**Client:** How does a binder grip a surface where greasy side chains lie among charges of both signs? My target is a bacterial protein annotated as MetA-pathway of phenol degradation, and my binder is a nanobody.

Target: MSQFIYQSNTDGPCGSKLGLNVIVPEVWLDLDTGASDFLNEESFGIGDLWVGPYLQWDPVMGKDGPIFMHRIEFQLILPTGEYDNDLELNPGSNLFSFNPYWAGTYFLTPKWTTSWRVHYLWNGENDSPNQNLYPGARDMQPGQAIHVNFTTDYEVIPKTLRLGLNGYFLDQITDSKINGRDIPHSQEQVFAIGPGLLYSFNQDNHLFLNLYFETDAENRAEGERLNIRYIRHF

Starting binder: QWQLVESGGGLVQAGGSLRLSCTASGFLLGGTIMGWYRQTAGNEREWVAFIFDDGNPSYADSVKGRFTISRDNAKNTVYLQMNSLKPEDTAVYYCAALPQQSFFGLHWGQGTPVTVSS

**Consultant:** It has to cover nonpolar patches while leaving polar groups a partner or access to water. All structures and outcomes here are computed, with no experimental check. Numbering runs sequentially along each chain, without an antibody scheme. Each mutant is built on the best design so far, called the reference.

**Client:** Does the Gln100Pro, Gly105Arg mutant bind more tightly or more loosely than the start?

**Consultant:** More tightly, by prediction, and it becomes the reference. In CDR3, Arg105 forms a salt bridge with target Asp153, despite nearby target Arg162, where glycine had no stable contact. Pro100 gives up hydrogen bonds to target Tyr54 and Gln56 but keeps a backbone bond to target Arg71. The pose also shifts, and neither edit can be credited alone.

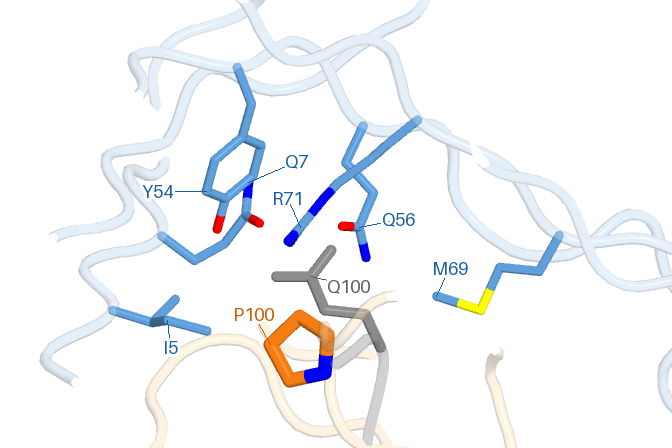
Gln100Pro, with the old side chain gray, the new one orange, and target residues including Tyr54, Gln56 and Arg71 blue. Each close-up shows one of several predicted models, with close polar atoms joined by dashes; some don't hold up in repeat predictions, and the text doesn't count them.

**Client:** Evaluate Phe103Thr with Arg105Gln: better, worse or equivalent?

**Consultant:** A worse binder, as modelled. Binder Phe103 lies against target strand residues Ser115, Trp116, Arg117, Asn149 and Thr151, whereas the small threonine finds no lasting partner. Neutral Gln105 also forfeits the salt bridge. Either loss could matter.

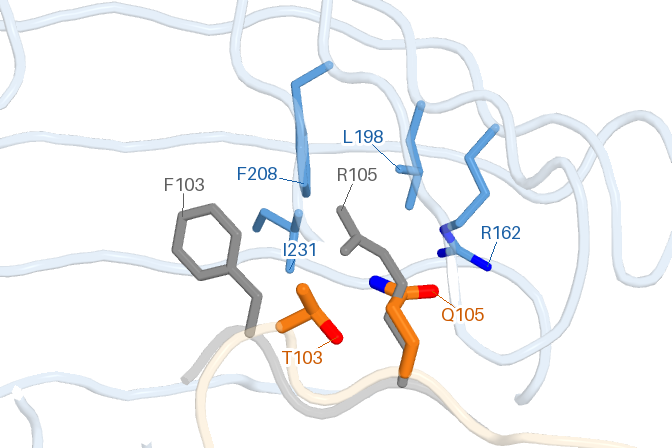
Phe103Thr and Arg105Gln near target Arg162 and Leu198, with the old binder overlaid on the new pose.

**Client:** Is the Phe50His mutant a weaker or stronger partner?

**Consultant:** Far weaker, the prediction suggests. Phe50 in CDR2 rests on target loop residues Met61 and Pro66, and with histidine the binder cannot be placed reliably. A more polar ring probably suits that greasy patch poorly.

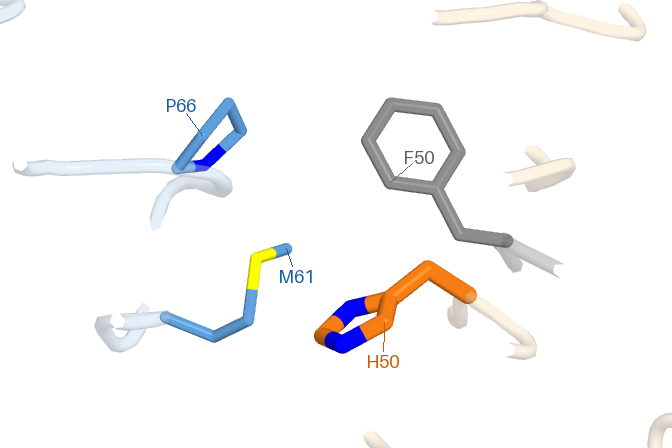
Phe50His beside target Met61 and Pro66.

**Client:** Characterise the effect of Gly31Gln with Leu98Gly.

**Consultant:** Very unfavourable: predicted binding suffers greatly. In the reference, CDR1 Gly31 grazes target Gln7, and CDR3 Leu98 covers target Met69 and Phe107. The mutant has no dependable pose. Lost hydrophobic cover is one plausible cause, and crowding at binder position 31 another.

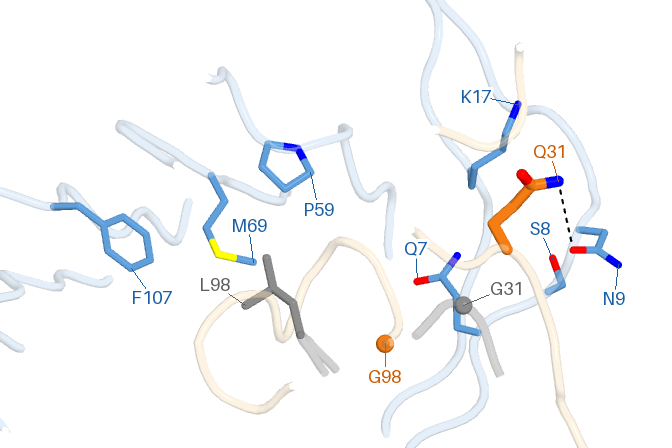
Gly31Gln and Leu98Gly with target Gln7, Met69 and Phe107.

**Client:** How do Gly31Leu and Gln101Leu alter recognition?

**Consultant:** Predicted recognition worsens sharply. Both original residues touch the target only lightly, binder Gln101 at target Gln3, Ile5 and Arg71, and no trustworthy pose emerges to explain the drop. Binder position 31 may lack room, but neither mutant isolates it.

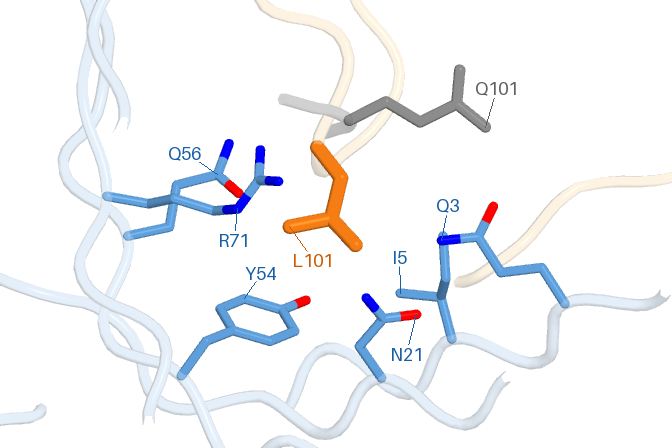
Gln101Leu near target Gln3, Ile5 and Arg71.

**Client:** Does Ile33Tyr make binding tighter or looser?

**Consultant:** Tighter than the reference, by prediction, so it is carried forward. In CDR1, isoleucine contacts just target Pro59. Tyrosine keeps that contact, reaches target Met69 and Asp58, and hydrogen bonds to the aspartate. A ring tipped with a hydroxyl seems well matched to this mixed patch.

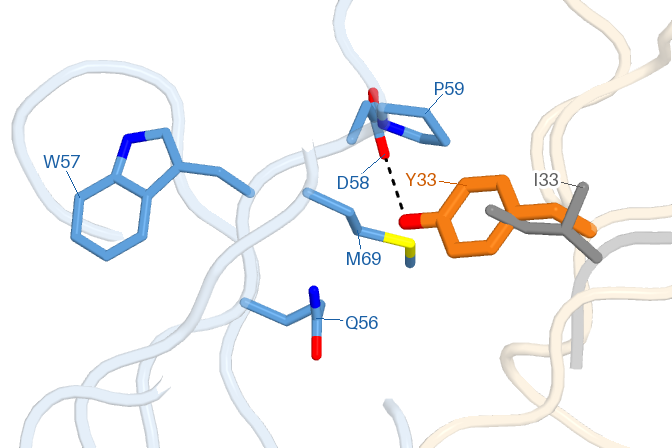
Ile33Tyr with target Asp58, Pro59 and Met69.

**Client:** Is Ser102Pro with Leu106Phe better, worse or equivalent?

**Consultant:** A better binder, as computed, and the new reference. Binder Ser102 contacts target Tyr101 and hydrogen bonds to target Arg117. Proline bonds to that arginine through the backbone and sits against target Arg71 and Ala103. Binder residue 106 exchanges target Pro110 for Pro66 and Phe107. A stiffer CDR3, aromatic packing or both may help.

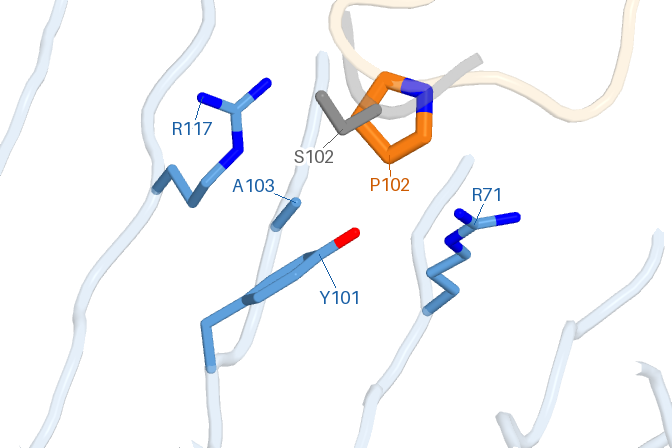
Ser102Pro among target Arg71, Tyr101, Ala103 and Arg117.

**Client:** Do Tyr33Trp and Phe104Leu make a weaker or stronger partner?

**Consultant:** Weaker, it appears from the model. Tryptophan still covers target Pro59 and Met69 but lacks the hydrogen bonds that tyrosine now makes to target Gln7 and Asp58. In CDR3, Leu104 retains target Met69 and Thr105 and gains Phe107, but lets go of Gln56, His70 and Arg71. The two effects cannot be separated.

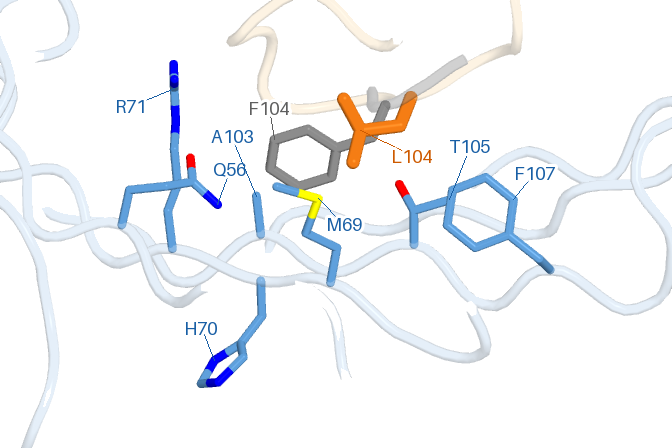
Phe104Leu with target Met69, Arg71, Thr105 and Phe107.

**Client:** Characterise the effect of Phe52Asn with Asp53Asn.

**Consultant:** Neutral: predicted binding is about the same, and the reference stays. In CDR2, Asn52 trades packing against target Pro59 and Met61 for a hydrogen bond to Asp58. Binder Asn53 loses a salt bridge to target Lys17 and a hydrogen bond to Gln7, but also removes a negative charge near Asp58. Binder Phe50 and Ser58 pick up loop contacts, which may compensate.

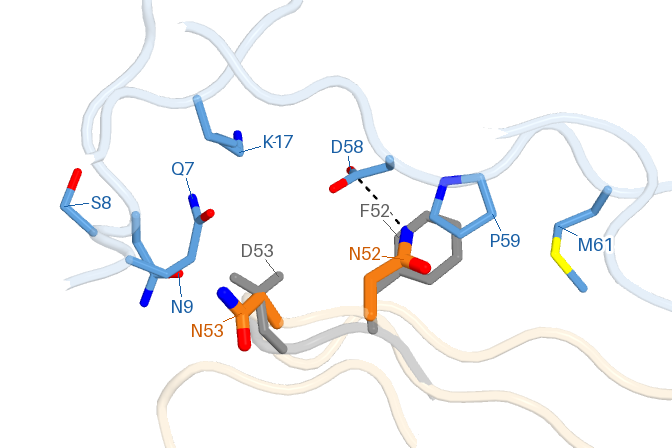
Phe52Asn and Asp53Asn near target Lys17, Asp58 and Met61.

**Client:** How do Asp54Gly and Phe103Lys alter recognition?

**Consultant:** Modelled recognition becomes far worse. Binder Lys103 gains a salt bridge to target Asp153 but covers less of the strands than the ring does. Binder Gly54 loses the bridge to target Lys17, and its neighbour Asp53 loses its own. The new charge pair apparently cannot repay the combined losses.

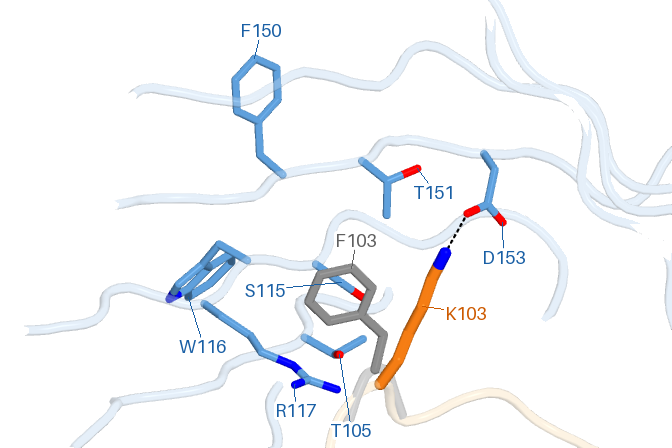
Phe103Lys with target Ser115, Arg117, Thr151 and Asp153.

**Client:** Does the Tyr33Arg mutant bind more tightly or more loosely?

**Consultant:** Far more loosely, by prediction. Arginine could in principle pair with target Asp58, yet no reliable pose results. The site probably prefers a nonpolar body against target Pro59 and Met69, as tyrosine and isoleucine provide.

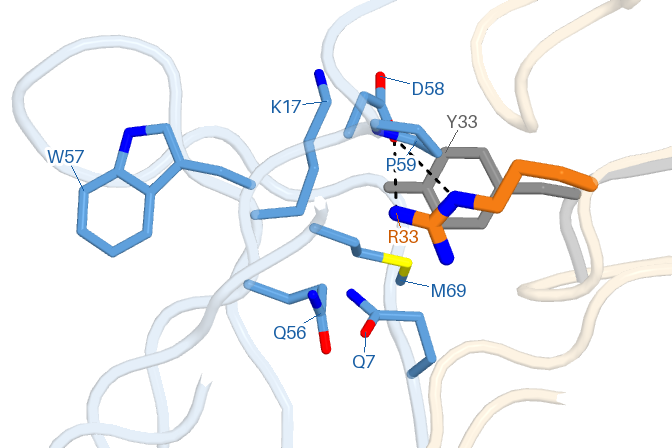
Tyr33Arg near target Lys17, Asp58, Pro59 and Met69.

**Client:** Evaluate Asp53Ser with Phe104Pro.

**Consultant:** Equivalent, as predicted, so neither edit is kept. Binder Ser53 drops the bonds to target Gln7 and Lys17, along with the charge near Asp58. Binder Pro104 contacts target Met69, Thr105 and Phe107 and preserves the backbone bond to Thr105, much as leucine does. The ring therefore looks dispensable here, which hints that tryptophan contributes to the leucine mutant's decline.

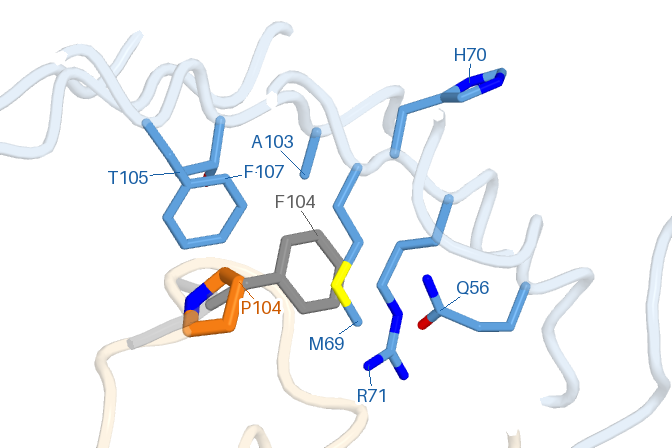
Phe104Pro with target Met69, Thr105 and Phe107.

**Client:** Is the Gln101Pro, Pro102Gln mutant a weaker or stronger partner?

**Consultant:** Weaker, the prediction suggests. Binder residue 101 loses its hydrogen bond to target Gln3 and its packing against Ile5. Binder Gln102 only brushes target Arg117, without proline's backbone bond or packing. Moving the proline one place along does not seem to preserve its role.

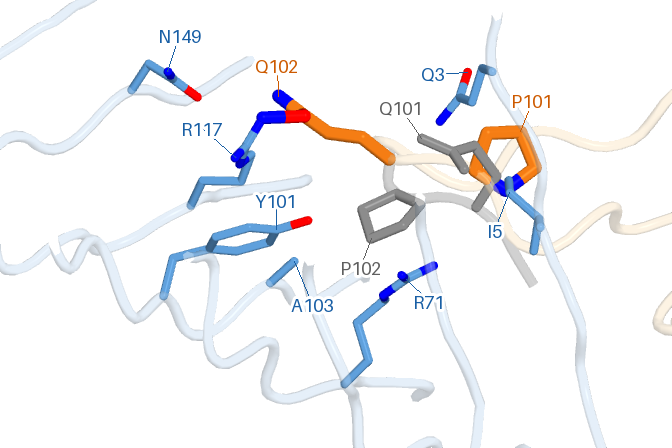
Gln101Pro and Pro102Gln near target Gln3, Ile5, Arg71 and Arg117.

**Client:** Characterise the effect of Pro102Lys.

**Consultant:** Strongly unfavourable: computed binding suffers badly. The packing against target Arg71 and Ala103 goes, as does the backbone bond, and lysine brings a positive charge beside target Arg117. Repulsion probably adds to the cost of removing proline.

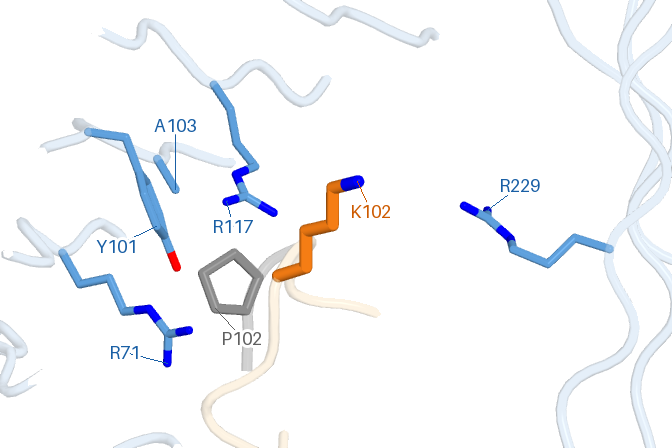
Pro102Lys among target Arg71, Ala103 and Arg117.

**Client:** How do Pro102Ser and Arg105Lys alter recognition?

**Consultant:** Predicted recognition worsens. Binder Lys105 keeps the salt bridge to target Asp153, while binder Ser102 holds no steady contact. That points to the lost proline, although lysine may share the cost.

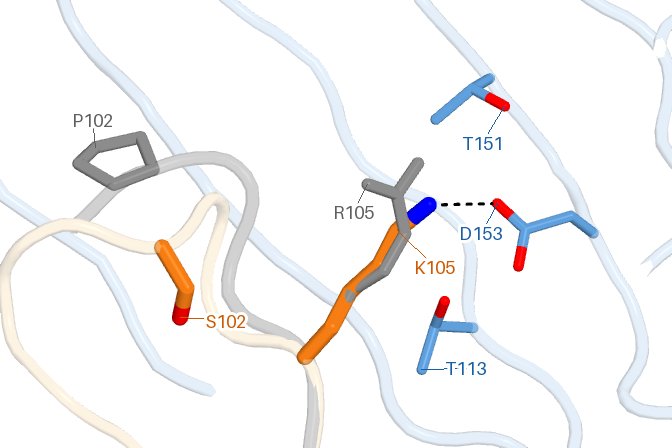
Pro102Ser and Arg105Lys with target Thr113, Thr151 and Asp153, the old binder overlaid on the new pose.

**Client:** Which design comes out best overall?

**Consultant:** The one carrying Ile33Tyr, Gln100Pro, Ser102Pro, Gly105Arg and Leu106Phe. It is predicted to bind far better than the start, with a confidently modelled interface.

Final binder: QWQLVESGGGLVQAGGSLRLSCTASGFLLGGTYMGWYRQTAGNEREWVAFIFDDGNPSYADSVKGRFTISRDNAKNTVYLQMNSLKPEDTAVYYCAALPPQPFFRFHWGQGTPVTVSS

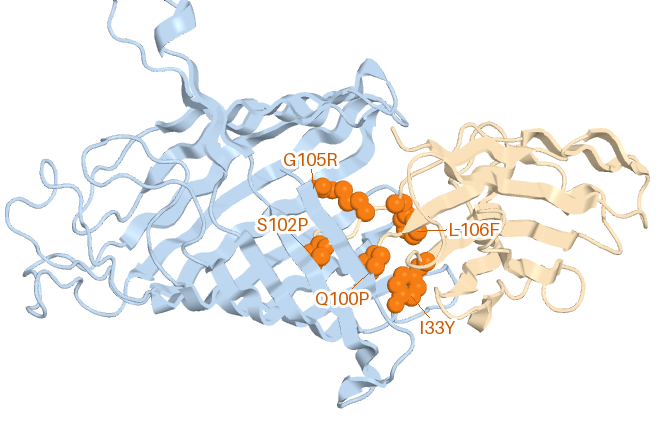
The whole final complex, with the target pale blue, the binder pale orange and the changed side chains as orange spheres.

**Client:** What does this target want from a binder?

**Consultant:** The predictions favour nonpolar cover with well-placed polar groups. Single edits give the clearest support to three binder residues: Tyr33, which packs and hydrogen bonds around target Asp58 and Pro59; Phe50, a nonpolar ring on target Met61 and Pro66; and Pro102, compact and uncharged beside target Arg71 and Arg117.

Paired edits less directly favour hydrophobic Leu98, aromatic Phe103 and Phe106, and Pro100 in the binder, plus a positive charge at its position 105 facing target Asp153. Binder positions 52, 53 and 104 look more tolerant.

The predictions disfavour positive charge at binder positions 33 and 102, histidine at 50 and, less certainly, bulk at 31 or a polar replacement at 103.